# Editing an antibody against a DUF4318 domain-containing protein

The surface this antibody covers runs from the end of a helix, through a short loop and along a strand, taking in part of a second strand nearby. It mixes acidic, basic and aromatic side chains, and belongs to a DUF4318 domain-containing protein from Eubacteriales. The structures here are all models, so every effect on binding is a prediction rather than a measurement.

Target sequence: MKKELIIFQDTHPKNQTEIKKSIEHFCREHSLEYRFLPQKGAVCFYMDGEFYKTKIEKETLDGPAYWMIRCQCQPRAAKA

Starting antibody Fv: VH: EVQLVESGGGLVQPGKSLKLSCEASGFDLSYYSMHWVRQAPGRGLESVAYIRSNGKSKKYADAVKGRFTVSRDNAKNLLFLQMNILKSEDTAMYYCARDDNTYLYWGQGTMVTVSS VL: DIQMTQSPSSLPASLGDRVTINCQASQDVEGFLNWYQQKPGKAPKLLIYYDDELADGVPSRFSGSGSGRDSSFTISSLESEDIGSYYCQQTLFYYTTFGPGTKLEIK

Modelled complex:
């Protein structure tokens, strides 16, 4: 079973900075520890010691559009 | 303006207790995990204690476990370090530090000297 | 806990020298590695974060690099104001740990 966090918001998180701010806000409101990895592309981070990768999704079915930041918990391979 | 101001240091005899305080201003302490870091004279930096933003998770250096207790009062923007059964090796400058999730934001320190 | 080592422990150098300090962690720190400068009687000052990112207001003669367990810190041309102690810090885990420090001295 894979752990998953989904952050819903009305605004398009257009870049890494906006995605990180949404995740940061969520973590601060819930007293979660977090660490963003210093990489380009998809935002990846640790949350309470577990590794997450993000995917941004837009939903446009019947009504105003909204956005989802899907954070999927994944094992991270050990590195030398 | 973000500030961390430590207080409560001083000269104390071995076996006695001392409580350090750190007053935070210019930000909401409840959003940040906090650290105590110490430095013995002429020595390096040593993490002493960690406390989560909500106060519900704590971790200590092995050398201070069972003797030191970190705590926080988020409503008053205060962080504390209760130091019991003090030893001469606890002599150090004690820094309060805010966890900025990439690096630390440091106070200026308060000196604790444990000597007969 | 992640153990950190630093080399050298003491570094005598002359003004204008290129200076390099090395740091090694007991495991891969995934780029979560910072460098601090400390002057006597002062709190540590952040110089480098994420292995190679220069902190605001830090002169460009300071730089860092790293991969896996290994990181390095460089001053391209030593100035008198650079005398002090230098510490690496890992922040991969929330209980952060520091290297033992490097004392940089004028020869």
């Amino acid at each position: 079973m894979k752990k998953e966090l989904i952050i819903f918001q009305d605004t398009h998180p257009k870049n890494q900075t906006e995605i990180k701010k949404s995740i940061e806000h969520f973590c601060r409101e819930h007293s979660l520890e977090y660490r963003f990895l210093p990489q380009k592309g998809a935002v990846c981070f640790y949350m309470d010691g577990e590794f997450y990768k993000t995917k941004i999704e837009k939903e446009t079915l019947d009504g105003p559009a909204y956005w989802m930041i899907r954070c999927q918990c994944q094992p991270r391979a050990a590195k030398a | 303006e973000v500030q961390l101001v430590e207080s409560g240091g001083g000269l104390v005899q071995p076996g006695k207790s001392l409580k350090l305080s750190c007053e935070a201003s210019g930000f909401d302490l409840s959003y940040y995990s906090m650290h105590w870091v110490r430095q013995a004279p002429g020595r390096g930096l040593e993490s002493v204690a960690y406390i989560r933003s909500n106060g519900k998770s704590k971790k200590y250096a092995d050398a201070v476990k069972g003797r030191f207790t970190v705590s926080r009062d988020n409503a008053k923007n205060l962080l504390f370090l209760q130091m019991n059964i003090l030893k001469s090796e606890d002599t150090a400058m004690y820094y309060c530090a805010r966890d900025d999730n990439t690096y630390l934001y440091w106070g200026q320190g308060t000196m604790v000297t444990v000597s007969s | 806990d992640i153990q950190m080592t630093q080399s050298p422990s003491s570094l005598p150098a002359s003004l204008g020298d290129r200076v390099t300090i090395n740091c090694q962690a007991s495991q891969d720190v995934e780029g979560f590695l910072n460098w601090y400068q400390q002057k006597p009687g002062k709190a540590p000052k952040l110089l480098i974060y994420y292995d190679d990112e220069l902190a605001d207001g830090v002169p460009s003669r300071f730089s860092g690099s790293g991969s896996g367990r290994d990181s390095s810190f460089t001053i391209s041309s030593l100035e008198s104001e650079d005398i002090g102690s230098y510490y690496c810090q890992q922040t991969l885990f929330y209980y952060t740990t520091f290297g033992p420090g490097t004392k940089l001295e004028i020869k």

Antibody residues are marked HC (heavy chain) or LC (light chain), and unmarked residues belong to the target. Numbering is sequential along each chain. Each variant is made from the best design so far, called the parent.

At the outset, the HC loops cover R28 and E29 in the helix, S31, E33 and D48 in loops, and the strand residues Y34 and R35. The LC loops reach from E33 to P38 and across to Y46 and R76.

## 1. Is the LC Y94F variant predicted to bind more strongly or more weakly than the starting design?

More strongly. The tyrosine in CDR-L3 rests against E33 alone, while phenylalanine also reaches Y34 and R35. Nearby, HC R52 gains a salt bridge to E33, though HC S33 and HC S53 lose hydrogen bonds. Dropping the hydroxyl probably lets the ring settle along the strand. This variant becomes the parent.

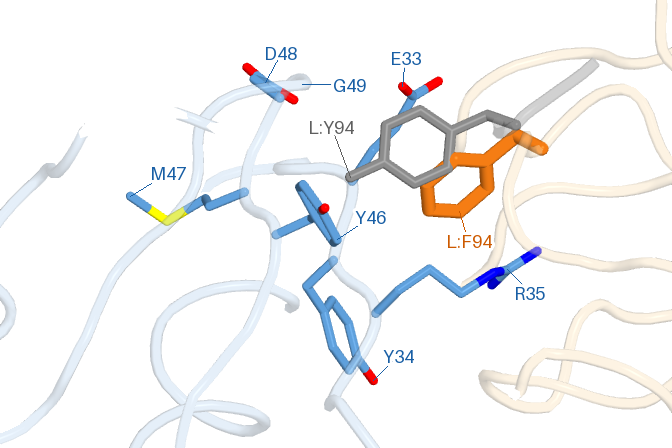
LC Y94F beside E33, Y34 and R35, with the old side chain gray, the new one orange and target residues blue. In every panel, a dashed line is a polar contact in that particular model; the discussion ignores those that don't recur across predictions.

## 2. Might HC Y31Q + HC N101L + LC E30V + LC Y50V be expected to bind more poorly?

Yes, far more poorly. In the parent, HC Y31 meets R28, HC N101 meets Y34, LC E30 hydrogen-bonds to Y46, and LC Y50 to the F36 backbone. Valine can make neither bond. The variant cannot be placed reliably on the target, so its contacts are unknown and no single edit can be blamed.

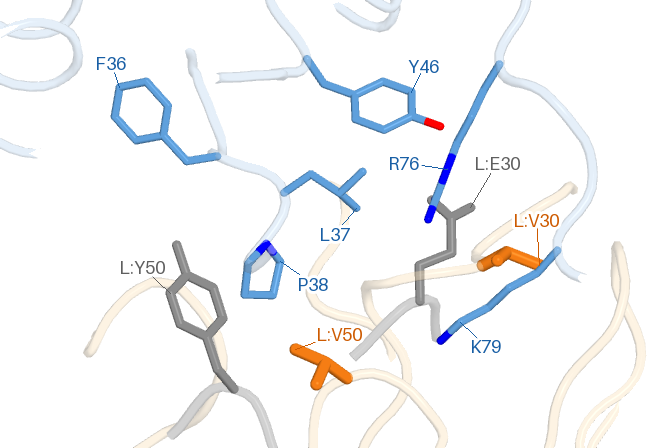
LC E30V and LC Y50V near F36, P38, Y46 and R76.

## 3. Is predicted binding gained or reduced with HC Y31D?

Reduced. This CDR-H1 position touches R28 before and after, so the contacts alone don't explain the drop. Aspartate might seem a natural partner for arginine, but no salt bridge appears. It may be too short, and its charge may sit poorly near E29.

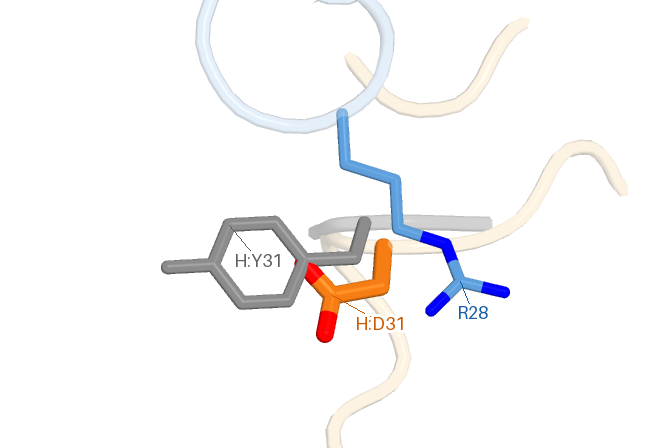
HC Y31D next to R28.

## 4. Would you expect LC F94L to destabilise the complex?

Yes, the complex is likely much less stable. Leucine keeps the contact with E33 but lets go of Y34 and R35, and HC R52 loses its salt bridge to E33. The hydrogen bonds from HC S33 and HC S53 return without making up the loss. A flat ring seems to matter here, beyond simple hydrophobicity.

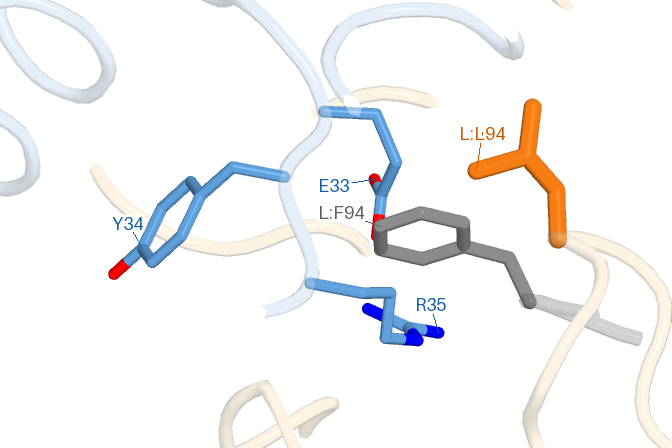
LC F94L beside E33, Y34 and R35.

## 5. Does HC Y50R compromise recognition of the target in the model?

Yes, recognition suffers. The CDR-H2 tyrosine lies against E33 and hydrogen-bonds to it, and arginine trades both for a salt bridge. HC S33 and HC N101 also gain hydrogen bonds. With HC R52 already pairing with E33, another arginine here may be worth less than a well-seated tyrosine.

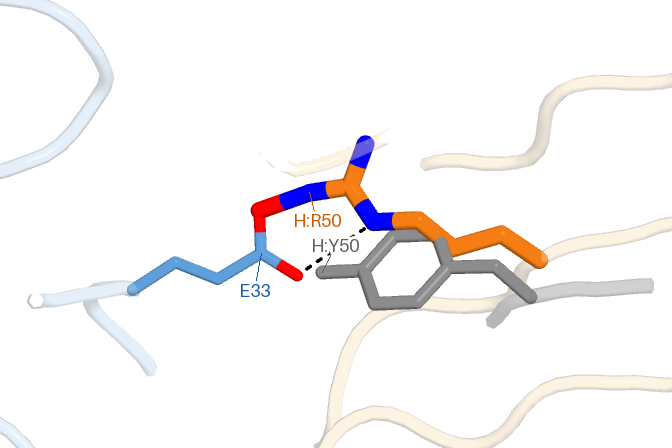
HC Y50R next to E33.

## 6. Is LC Y50F a stronger or weaker predicted binder than the parent?

Weaker. The CDR-L2 ring still leans on P38, but the hydrogen bond to the F36 backbone goes with the hydroxyl, which probably explains the loss. The same substitution helps at LC position 94, where the hydroxyl has no bonding partner on the target.

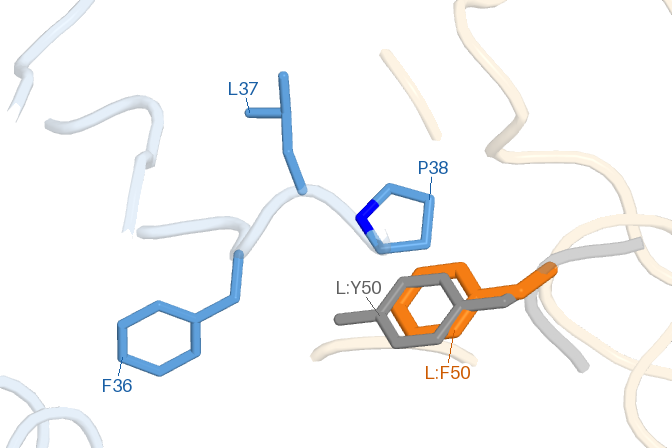
LC Y50F beside F36, L37 and P38.

## 7. Might HC S30T be expected to bind the target more poorly?

No, binding should be similar. Neither serine nor threonine holds a lasting contact with the target from this CDR-H1 position, so the extra methyl group has little to act on. The parent stays.

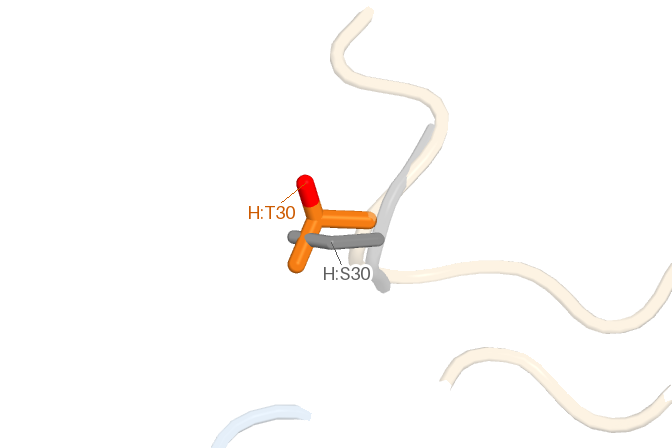
HC S30T, with no target residue close enough to be drawn.

## 8. Is modelled binding gained or reduced with HC S30G + HC S57Y + LC F32I + LC L92V?

Reduced. LC F32, in CDR-L1, sits against R35, F36, L37 and Y46, whereas isoleucine only grazes R35, F36 and P38. Valine at LC position 92 gives up a faint contact with Y46. Neither HC position engages the target steadily before or after, although HC R52 loses its hydrogen bond to the S31 backbone. Looser LC packing is a plausible cause, but the edits can't be separated.

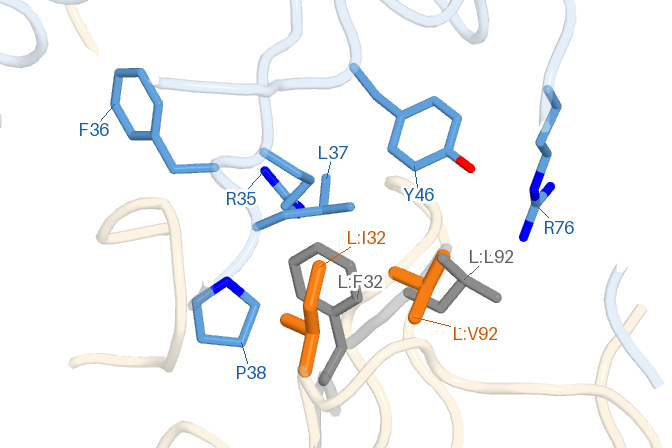
LC F32I and LC L92V near R35, F36, L37, P38 and Y46.

## 9. Would you expect LC F32L to destabilise the complex?

No, the complex is likely stabilised. Leucine keeps only L37 from the ring's broad set of neighbours, so direct packing doesn't explain the gain. However, HC N101 in CDR-H3 now hydrogen-bonds to the F36 backbone, and the smaller side chain may let that loop approach more comfortably. This variant is the new parent.

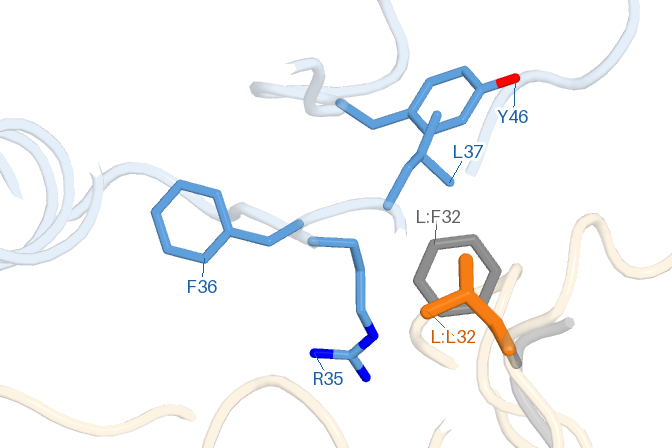
LC F32L among R35, F36, L37 and Y46.

## 10. Does HC R52H compromise predicted recognition?

Yes, severely. From CDR-H2, the arginine forms salt bridges with E33 and D48 and hydrogen-bonds to the S31 backbone. Histidine merely rests against S31 and E33, and HC N54 loses touch with S31. Shorter and mostly uncharged, histidine appears unable to span this acidic patch.

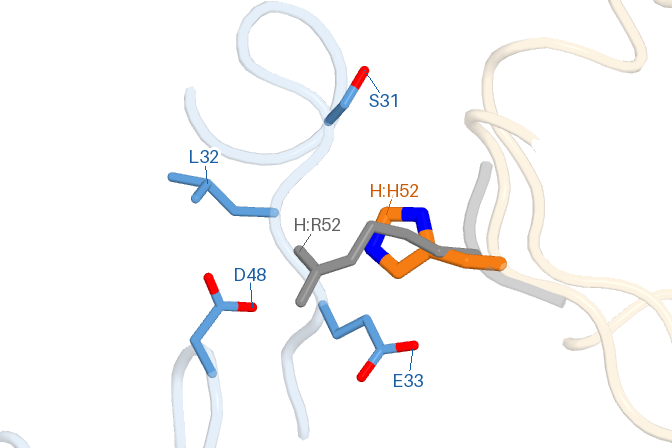
HC R52H near S31, E33 and D48.

## 11. Is HC R52H + LC L92F + LC F93M + LC F94I predicted to be stronger or weaker than the parent?

Far weaker. Histidine keeps the S31 backbone bond this time, but the salt bridges are again missing. In CDR-L3, LC F92 meets Y46 as leucine did, LC M93 still only brushes R35, and LC I94 loses Y34. HC R52H is very costly alone, so this says little about the LC edits beyond their failure to rescue it.

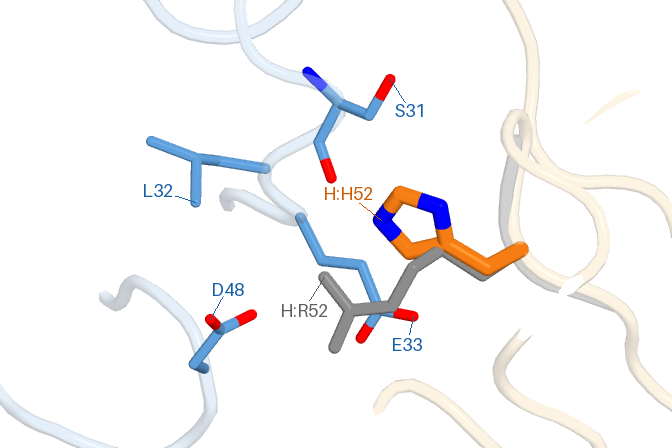
HC R52H in the combined variant, near S31, E33 and D48.

## 12. Might LC T91S be expected to bind more poorly?

No, it should bind about as well. This CDR-L3 residue hydrogen-bonds to R35 through its backbone, which serine supplies just as threonine does. LC L32 picks up a contact with R35, to no clear effect, and the edit is not kept.

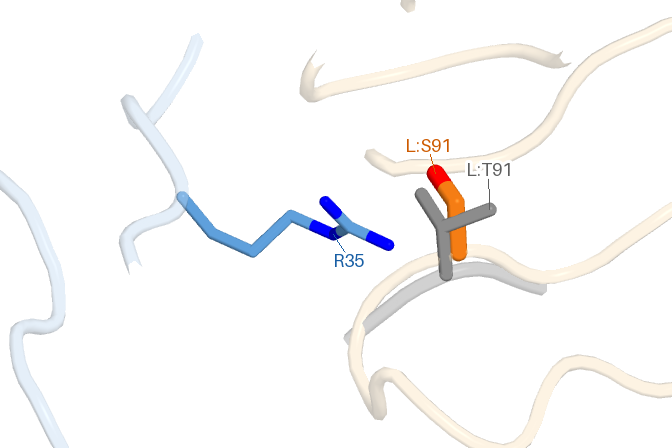
LC T91S next to R35.

## 13. Is computed binding gained or reduced with HC S57K?

Neither, it's essentially unchanged. The CDR-H2 serine hardly reaches E33, while lysine lies against it and forms a salt bridge. Meanwhile HC R52 loses its bond to the S31 backbone, so gain and loss may cancel. The parent stays.

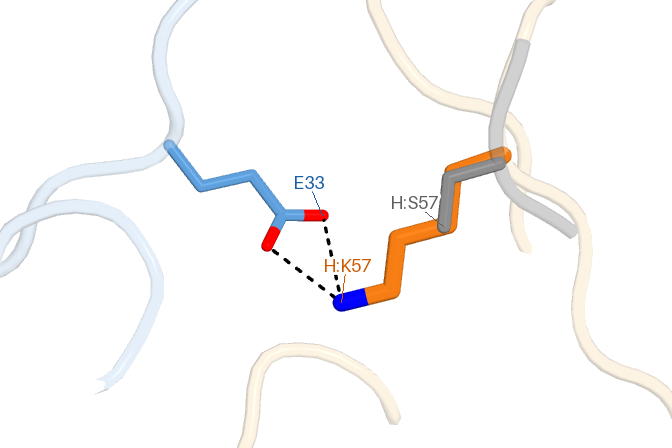
HC S57K next to E33.

## 14. Would you expect HC R52D to destabilise the complex?

Yes, stability likely falls. Aspartate gives up the salt bridges and the S31 backbone bond, and puts a negative charge beside E33. This again suggests that the site prefers a long, positive side chain. The drop is smaller than with histidine, though, which charge alone doesn't explain.

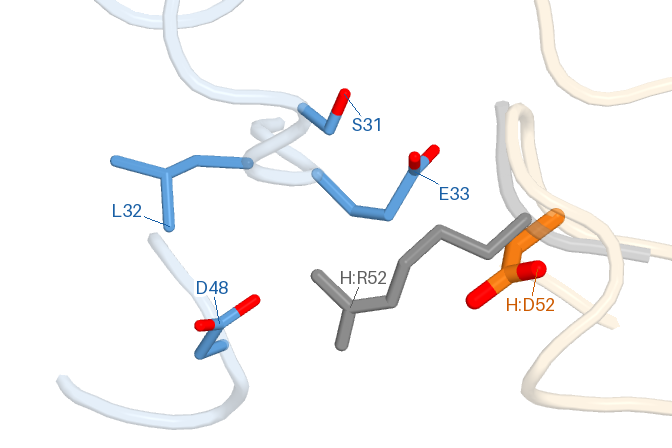
HC R52D near S31, E33 and D48.

## 15. Does HC Y31K compromise recognition in the model?

No, recognition is about the same. Lysine keeps the contact with R28 and replaces the tyrosine's hydrogen bond to E29 with a salt bridge, while HC S53 regains its bond to S31. Set beside the aspartate result, this suggests that reach and compatibility with E29 count for more than a ring. The edit is not carried forward.

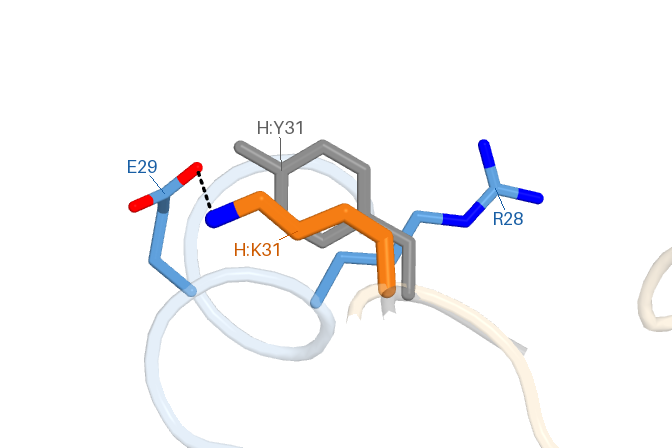
HC Y31K beside R28 and E29.

## 16. Is HC R52K + HC S57K + HC T102P + LC F93L a stronger or weaker predicted binder?

Stronger. HC K52 keeps the salt bridge to D48 but drops the one to E33 and the S31 backbone bond. HC K57 now pairs with E33, so the lysines appear to share the arginine's job.

In CDR-H3, HC P102 lightly brushes R35 where threonine had no steady contact, and HC N101 shifts its hydrogen bond from the F36 backbone to R35. LC L93 stays as marginal to R35 as phenylalanine was. HC S57K makes little difference alone and the other edits are untested singly, so the credit goes to the set, which is kept.

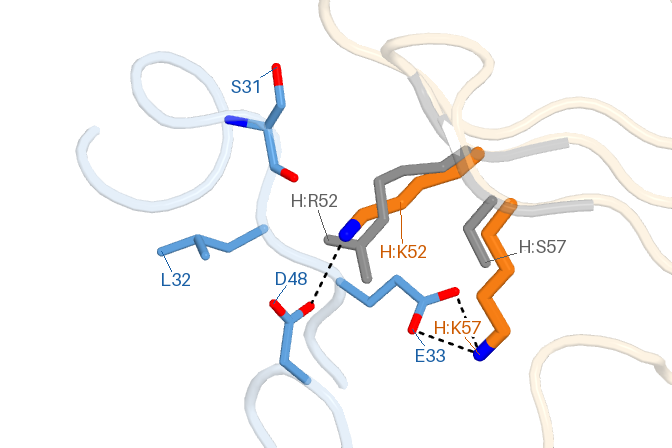
HC R52K and HC S57K near S31, E33 and D48.

## What this target wants from a binder

The best design carries HC R52K + HC S57K + HC T102P + LC F32L + LC F93L + LC Y94F. It has a confidently modelled interface and is predicted to bind far better than the starting antibody.

Final sequence: VH: EVQLVESGGGLVQPGKSLKLSCEASGFDLSYYSMHWVRQAPGRGLESVAYIKSNGKKKKYADAVKGRFTVSRDNAKNLLFLQMNILKSEDTAMYYCARDDNPYLYWGQGTMVTVSS VL: DIQMTQSPSSLPASLGDRVTINCQASQDVEGLLNWYQQKPGKAPKLLIYYDDELADGVPSRFSGSGSGRDSSFTISSLESEDIGSYYCQQTLLFYTTFGPGTKLEIK

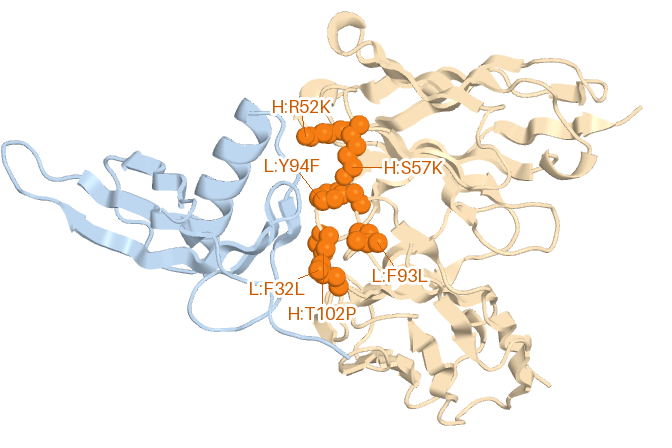
The final complex, with the target pale blue, the antibody pale orange and side chains that differ from the start as orange spheres.

The predictions favor long, positive side chains facing E33 and D48, either arginine at HC position 52 or, in the final combination, lysines at HC positions 52 and 57. They favor tyrosine at HC position 50 to hydrogen-bond with E33, and tyrosine or lysine at HC position 31 to meet R28 and E29.

Along the strand, they favor phenylalanine at LC position 94 across E33, Y34 and R35, leucine at LC position 32, and tyrosine at LC position 50 for the F36 backbone. In the final model, HC D99, HC N101 and the LC T91 backbone hold R35, while LC E30 and LC L92 cover Y46, though the value of these contacts is not isolated.

The predictions disfavor aspartate at HC position 31, histidine or aspartate at HC position 52, arginine at HC position 50, and removing either the ring at LC position 94 or the hydroxyl at LC position 50. A new salt bridge is no guarantee of better predicted binding, because what it displaces can matter as much.